Editing a minibinder against a Bacteroidales protein-tyrosine kinase

The target is a protein-tyrosine kinase from Bacteroidales, or possibly one domain of it.

Target sequence: MTTREPISIENGRVEIHAPENRVWLTRHQIADLFGVFVPAVGSNIRSILKSGILREERVYRRERNRDGGIVELYSLEMIAALAFRLKSGNAEAFRRWLVRRATTTAVVWQLPGMNTILN

Starting binder sequence: NSGLTPEEIREQDRLIEDVTKAVLDFFDAVEALEPLGSGEDGRTPEEIAAAVEDQQRAYEALLRAMERFDRAVYNQ

The predicted pose of the binder on its target:
């Protein structure tokens, strides 16, 4: 078992190691994921929340760690929004992964036995 | 990015908001189809057809928003 992180980007490929609704990362983990500085992540999170395009209660949570300290966590939805604001090769890879994921999902409705309604 | 006018920066911000919303709308549309994929769907054929059409419309909107974003980012 070579990874403990719920999501990683290696060689331009996005890998998910947990269910997508269970991907929650700190600012430092997001900075490591995208290969950018933590202050850039923080400033963009603030801008995204100020814009109102994401509901804070859906994309932000606070959890108590075993030291009694508070850990701030951000959902995959916030991570996806950040990918469009951050400038890095990993952010670009994440955006491409989003398109491939959407395309794969659209194809599923054409599988045998689905009895889908065509366009 | 250095070299962008204030107007170009505002347009880039609008594109980022549009593509982000398109991604979220697509995720919502996919989630609405989850009962169909699991076999636990109790909706009428008309309701299922509407949800399938919504997913296709959201997918197409996502692709258009990504194209506009890519043009703005990579053609500067």
């Amino acid at each position: 078992m070579t990874t403990r992180e719920p999501i990683s980007i290696e060689n331009g490929r996005v890998e998910i190691h947990a269910p997508e609704n269970r991907v929650w990362l700190t600012r430092h983990q997001i900075a490591d994921l995208f290969g950018v500085f933590v202050p850039a992540v923080g400033s963009n999170i603030r801008s995204i929340l100020k814009s109102g395009i994401l509901r804070e209660e859906r994309v932000y949570r606070r959890e108590r760690n075993r030291d009694g300290g508070i850990v701030e966590l951000y959902s995959l939805e916030m991570i996806a929004a950040l990918a469009f604001r951050l400038k890095s090769g990993n952010a670009e890879a994440f955006r491409r992964w989003l398109v491939r994921r959407a395309t794969t999902t659209a194809v599923v409705w054409q599988l045998p036995g689905m009895n889908t309604i065509l366009n | 990015n250095s070299g962008l006018t204030p107007e170009e920066i505002r347009e880039q911000d609008r594109l980022i908001e549009d593509v982000t919303k398109a991604v979220l709308d697509f995720f919502d549309a996919v989630e609405a189809l989850e009962p169909l994929g699991s076999g636990e769907d109790g909706r009428t054929p008309e309701e299922i057809a509407a949800a399938v059409e919504d997913q296709q419309r959201a997918y197409e909107a996502l692709l258009r928003a990504m194209e506009r974003f890519d043009r703005a980012v990579y053609n500067q």

All structures and effects on binding described here are computed predictions, not measurements.

1. Problem: The starting binder is the first baseline. What happens on changing glutamine 56 to serine in its second helix? Solution: Predicted binding is weaker. Gln56 only grazes the target's Ala106, yet with serine the binder can no longer be placed on the target with confidence. So faint a contact hardly explains the loss, though side-chain length may matter here. The baseline keeps Gln56.

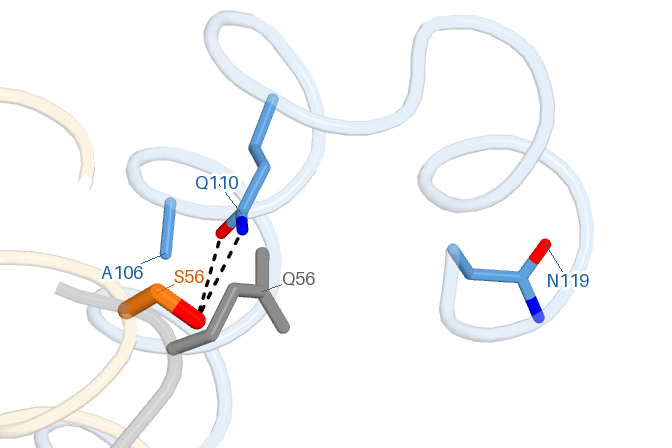
Glutamine 56 to serine, with the old side chain in gray, the new one in orange and target residues Ala106, Gln110 and Asn119 in blue. Throughout, dashed lines are the polar contacts of just the one model drawn; some don't hold up in repeat predictions, and the text doesn't count them.

2. Problem: In the binder's first helix, what is the effect of changing glutamate 17 to aspartate? Solution: The edit is predicted to be harmless, but brings no gain. Glu17 rests against the target's Ile53, whereas the shorter aspartate forms a salt bridge with the target's Arg85. Packing seems to be traded for a charge pair of similar worth, and Glu17 stays.

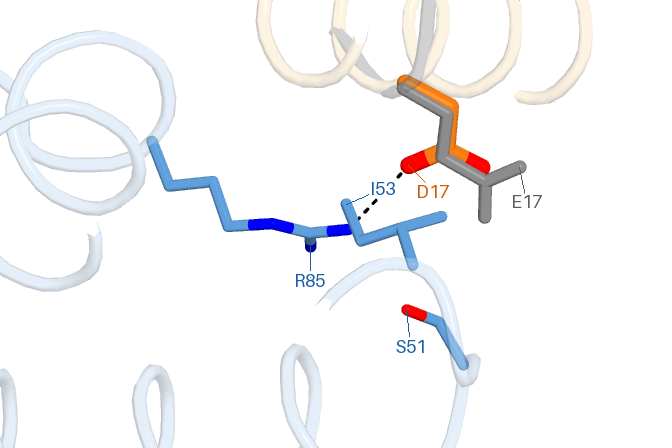
Glutamate 17 to aspartate, shown with target residues Ser51, Ile53 and Arg85.

3. Problem: This trial changes isoleucine 16 to tyrosine, also in the first helix. How does the binder fare? Solution: The edit is predicted to weaken binding. Ile16 lies against the target's Phe84 and Arg85, while the tyrosine variant has no reliable modelled position. A larger ring with a polar tip may fit poorly where a compact hydrocarbon sits. The edit is dropped.

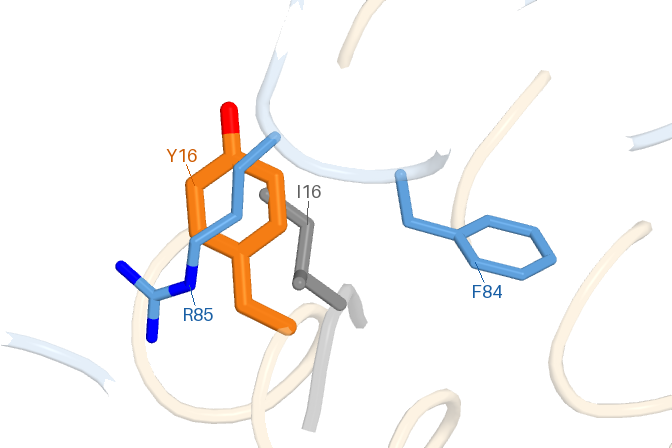
Isoleucine 16 to tyrosine, beside the target's Phe84 and Arg85.

4. Problem: Near the end of the binder's second helix, what follows from changing tyrosine 74 to glutamate? Solution: The result is a predicted gain. Tyr74 hydrogen-bonds to the target's Glu92 and Arg95, while Glu74 makes no lasting contact with the target. The contacts do not explain the gain, but they suggest that those hydrogen bonds are dispensable. Glu74 enters the baseline.

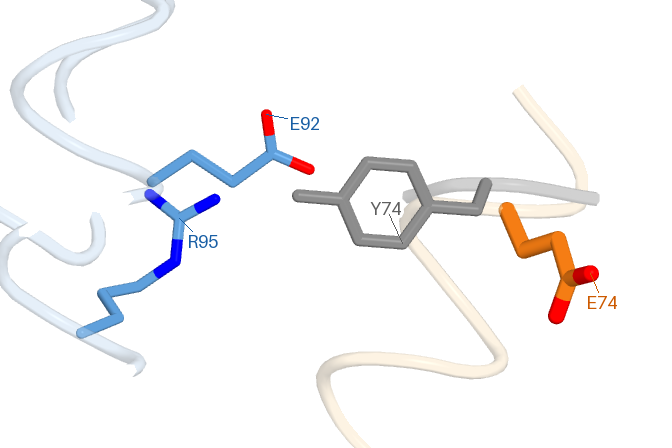
Tyrosine 74 to glutamate, shown with target residues Glu92 and Arg95.

5. Problem: How does the binder respond to changing valine 23 to isoleucine in the first helix? Solution: Predicted binding is much weaker. In the baseline, Val23 nestles against the target's Phe84 and Leu98. Isoleucine is also hydrophobic and branched, and just a carbon larger, yet it leaves the binder's placement uncertain. The likely reading is that this spot has no room to spare. Val23 is retained.

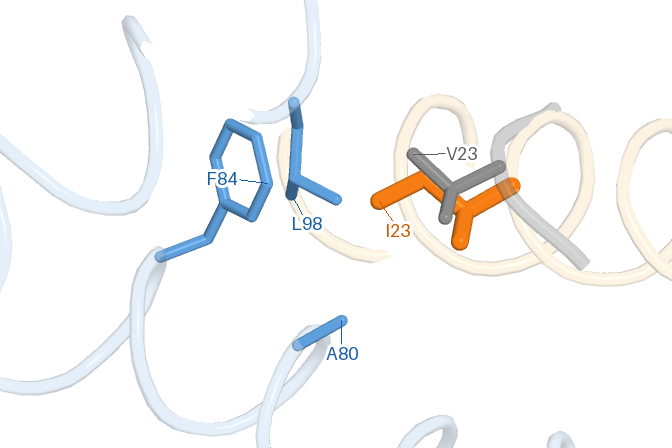
Valine 23 to isoleucine, among the target's Ala80, Phe84 and Leu98.

6. Problem: One residue further along the binder, the edit is leucine 24 to alanine. What does it do? Solution: It is predicted to strengthen binding. Leu24 presses on the target's Leu54 and Glu77, while alanine only brushes these and Ile53. Other binder residues adjust: Thr20 exchanges the target's Ala81 for Leu54, Phe26 gains the target's Leu98 and Arg101, and Val23 and Phe27 let go of Leu98. Removing bulk may let the first helix settle more comfortably. Ala24 joins Glu74 in the baseline.

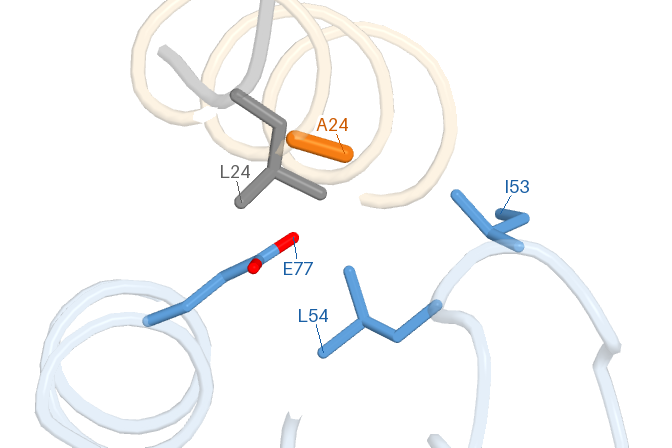
Leucine 24 to alanine, shown with target residues Ile53, Leu54 and Glu77.

7. Problem: What comes of changing leucine 62 to tyrosine in the binder's second helix? Solution: There is a predicted loss. Leu62 touches the target's Leu98, and tyrosine keeps that contact, hydrogen-bonds to the Leu98 backbone and reaches the target's Ala102. The binder's Leu36 also gains the target's Ile117. However, its Phe26 loses the target's Leu98 and Arg101, and its Leu63 loses Val99. Accommodating the ring appears to cost more than the new contacts return, so Leu62 stays.

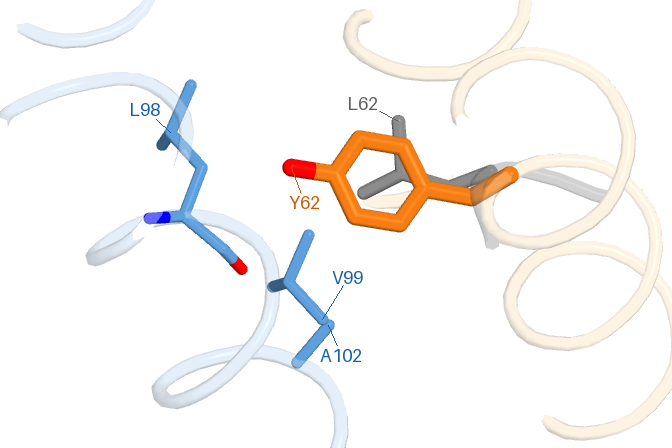
Leucine 62 to tyrosine, beside the target's Leu98, Val99 and Ala102.

8. Problem: A turn further along the binder's second helix, what is the outcome of changing methionine 66 to tryptophan? Solution: The edit is predicted to be harmful. Met66 fits against the target's Phe84, Arg95 and Val99. Tryptophan misses Val99, and the binder shifts. Its Thr20 gains a hydrogen bond to the target's Arg85 and its Tyr59 reaches Val99, but its Phe26, Leu62 and Leu63 part from the target's Arg101, Leu98 and Val99, respectively. A rigid ring probably cannot follow this surface as flexible, nonpolar methionine does. The baseline is unchanged.

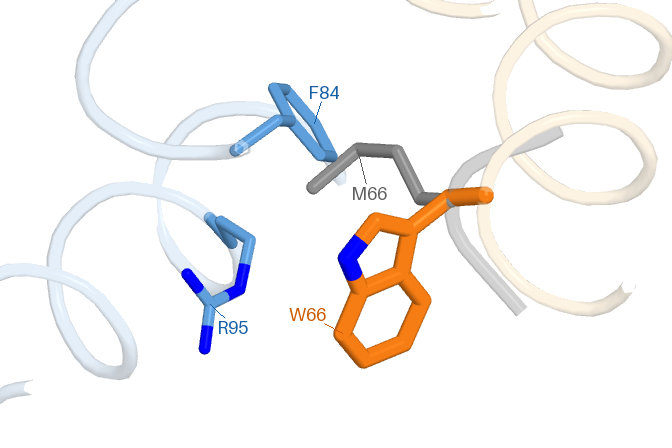
Methionine 66 to tryptophan, with the old binder laid onto the new pose and the target's Phe84 and Arg95 drawn.

9. Problem: At the same binder position, what about methionine 66 to arginine? Solution: Predicted binding is again weaker. Arginine touches the target's Phe84, Arg95 and Val99 just as methionine does, although the binder's Phe26 loses the target's Leu98 and Arg101. Arginine has the reach and flexibility, but its positive charge plausibly sits badly among nonpolar groups and beside Arg95. Met66 remains.

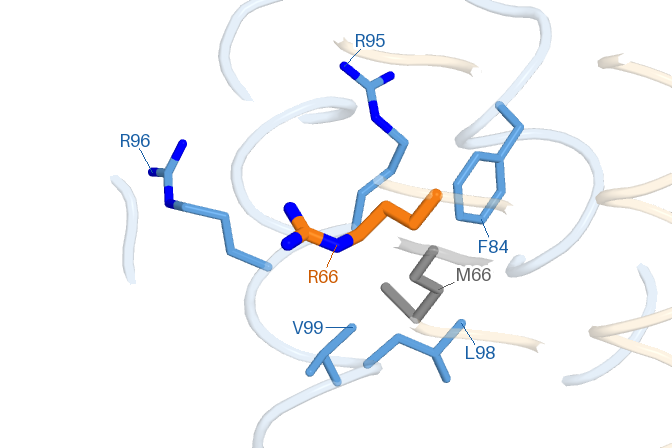
Methionine 66 to arginine, among target residues Phe84, Arg95, Arg96, Leu98 and Val99.

10. Problem: Back in the binder's first helix, how does changing threonine 20 to glutamate turn out? Solution: It gives a predicted loss. Thr20 sits against the target's Ile53 and Leu54. Glutamate keeps Ile53, gives up Leu54 and forms a salt bridge with the target's Arg85. The charge pair apparently cannot make up for the close fit of a small side chain on this nonpolar patch. Thr20 is kept.

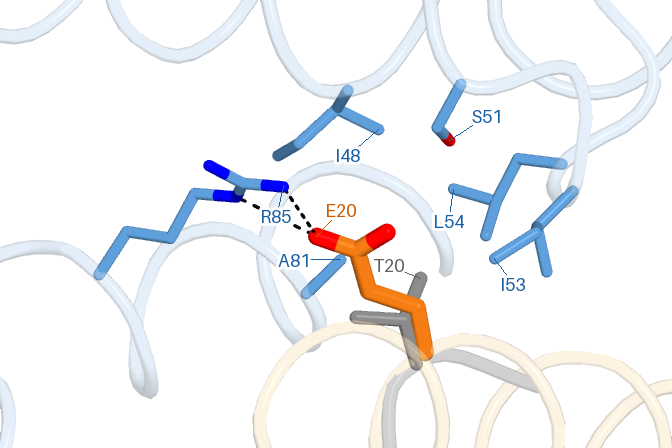
Threonine 20 to glutamate, with target residues including Ile53, Leu54, Ala81 and Arg85.

11. Problem: The edit is valine 19 to glutamate, in the same helix. What is the effect? Solution: It is predicted to weaken binding greatly. Both side chains touch the target's Phe84, but glutamate brings a charge to that nonpolar ring. The binder's Met66 loses Phe84 and its Leu33 loses the target's Trp109, while its Val23 gains the target's Ala80 and its Leu62 gains Phe84. The cost of shielding a carboxylate from water is a likely cause. The baseline keeps Val19.

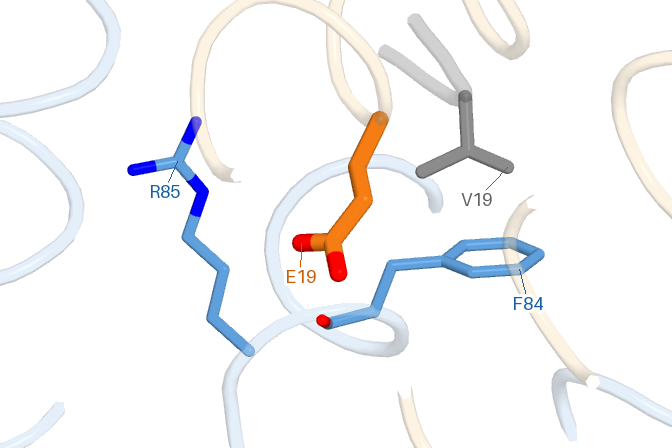
Valine 19 to glutamate, beside the target's Phe84 and Arg85.

12. Problem: What happens on changing leucine 63 to alanine in the binder's second helix? Solution: Predicted binding is weaker. Leu63 covers the target's Val99, whereas alanine holds no consistent contact, and the binder's Phe26 comes away from the target's Leu98 and Arg101. Leucine's length seems to supply useful hydrophobic packing here, in contrast to position 24. The edit is not carried forward.

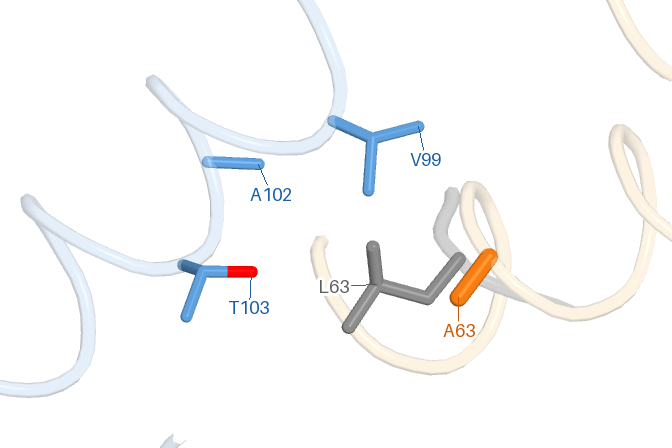
Leucine 63 to alanine, shown with target residues Val99, Ala102 and Thr103.

13. Problem: How does the binder fare after changing lysine 21 to glutamine in its first helix? Solution: Predicted binding is about the same. Lys21 skims the target's Ile53, and glutamine lies more fully against it. Neither that closer contact nor the removal of a positive charge seems to count for much, and Lys21 stays in the baseline.

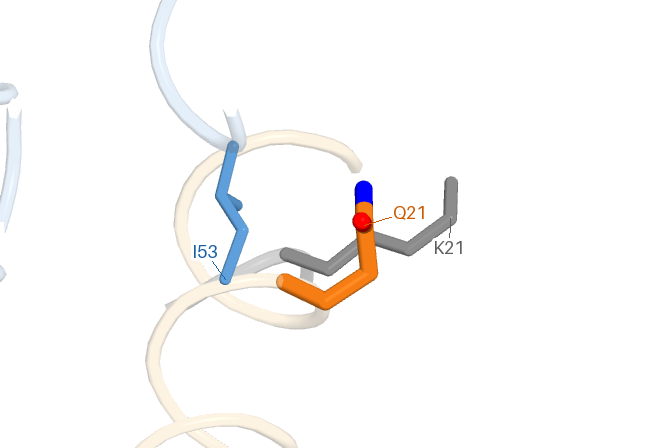
Lysine 21 to glutamine, beside the target's Ile53.

14. Problem: In the binder's second helix, what results from changing phenylalanine 69 to tyrosine? Solution: The predicted loss is large. Phe69 leans on the target's Phe84 and Arg95. Tyrosine scarcely meets Phe84 and loses Arg95, and the binder's Phe26 loses the target's Arg101. The only addition is a hydroxyl, which may lack room or a polar partner and so displace the ring. Phe69 is retained.

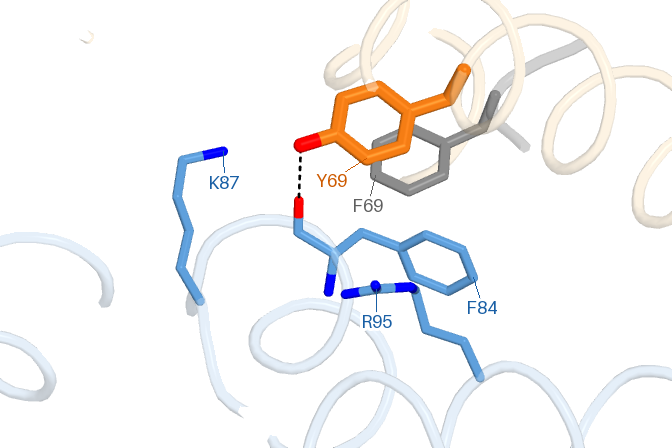
Phenylalanine 69 to tyrosine, shown with target residues Phe84, Lys87 and Arg95.

15. Problem: This trial changes glutamine 56 to alanine in the binder's second helix. How does it compare with the baseline? Solution: The edit is predicted to be harmful. Gln56 now lightly touches the target's Ala106 and Gln110. Alanine maintains neither contact, and the binder's Phe26 loses the target's Leu98 and Arg101. Alanine favors helices, so the losses with both it and serine point more to missing reach than to helix stability. Gln56 stays.

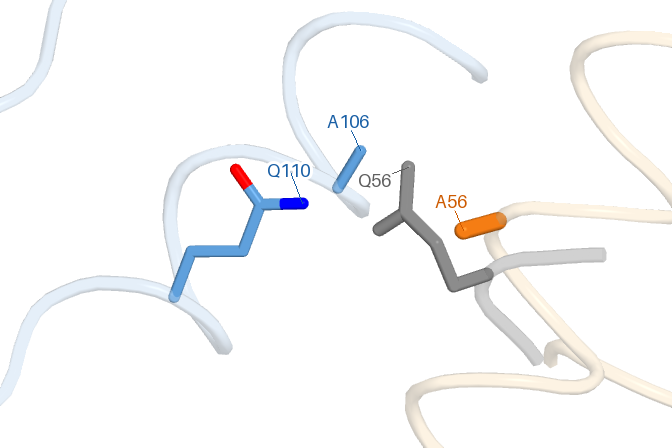
Glutamine 56 to alanine, beside the target's Ala106 and Gln110.

16. Problem: What is the effect of changing tyrosine 59 to valine, also in the binder's second helix? Solution: The edit is predicted to be helpful. In the baseline, Tyr59 rests on the target's Ala106, while valine sits against the target's Ala102 and Thr105. The binder's Phe26 loses the target's Leu98, so that contact alone is unlikely to explain the earlier losses. A compact nonpolar side chain probably suits this stretch of small target residues better than a long ring. Val59 enters the baseline.

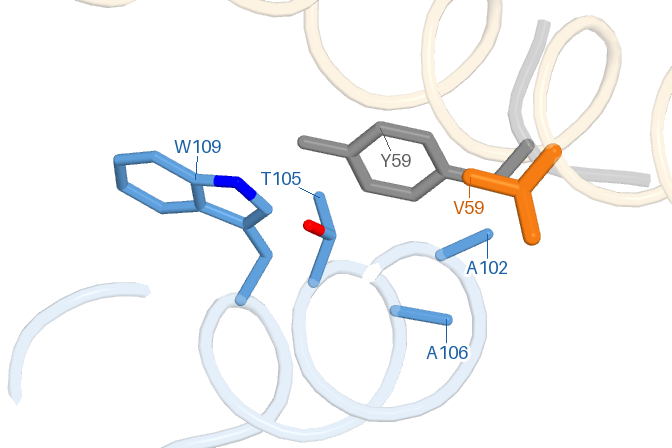
Tyrosine 59 to valine, among target residues Ala102, Thr105, Ala106 and Trp109.

The best design overall combines tyrosine 74 to glutamate, leucine 24 to alanine and tyrosine 59 to valine. Its predicted binding is much stronger than that of the starting binder, and its interface is modelled with confidence.

Final binder sequence: NSGLTPEEIREQDRLIEDVTKAVADFFDAVEALEPLGSGEDGRTPEEIAAAVEDQQRAVEALLRAMERFDRAVENQ

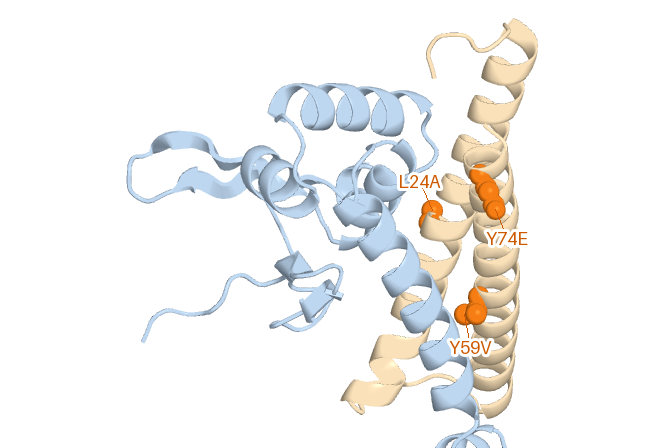
The whole final complex, with the target in pale blue, the binder in pale orange and the side chains that differ from the start as orange spheres.

The predictions favor closely fitted nonpolar side chains around the target's Phe84, Arg85, Arg95, Leu98 and Val99. On the binder, that means valines at 19 and 23, isoleucine at 16, leucines at 62 and 63, flexible methionine at 66 and phenylalanine at 69. They also favor small residues at binder positions 20 and 24, facing the target's Ile53 and Leu54, along with compact valine at 59 and the longer glutamine at 56. Positions 17 and 21 tolerate the polar swaps tried, and 74 needs no target contact.

The final model has further contacts that no edit tests directly. The binder's Phe26 lies on the target's Arg101, Ala102 and Thr105, and its Phe27 on the target's Leu76, Glu77 and Ala80. Its Leu33, Leu36, Val52 and Gln55 gather around the target's Trp109, and its Asp28 and Glu31 form salt bridges with the target's Arg58.

Above all, the predictions disfavor a negative charge at binder position 19, extra bulk at 23 and a hydroxyl on the ring at 69. They also count against aromatic rings at 16, 62 and 66, glutamate at 20, arginine at 66 and shortened side chains at 56 and 63. On this target, they tend to favor preserving the hydrophobic fit over adding a hydrogen bond or salt bridge.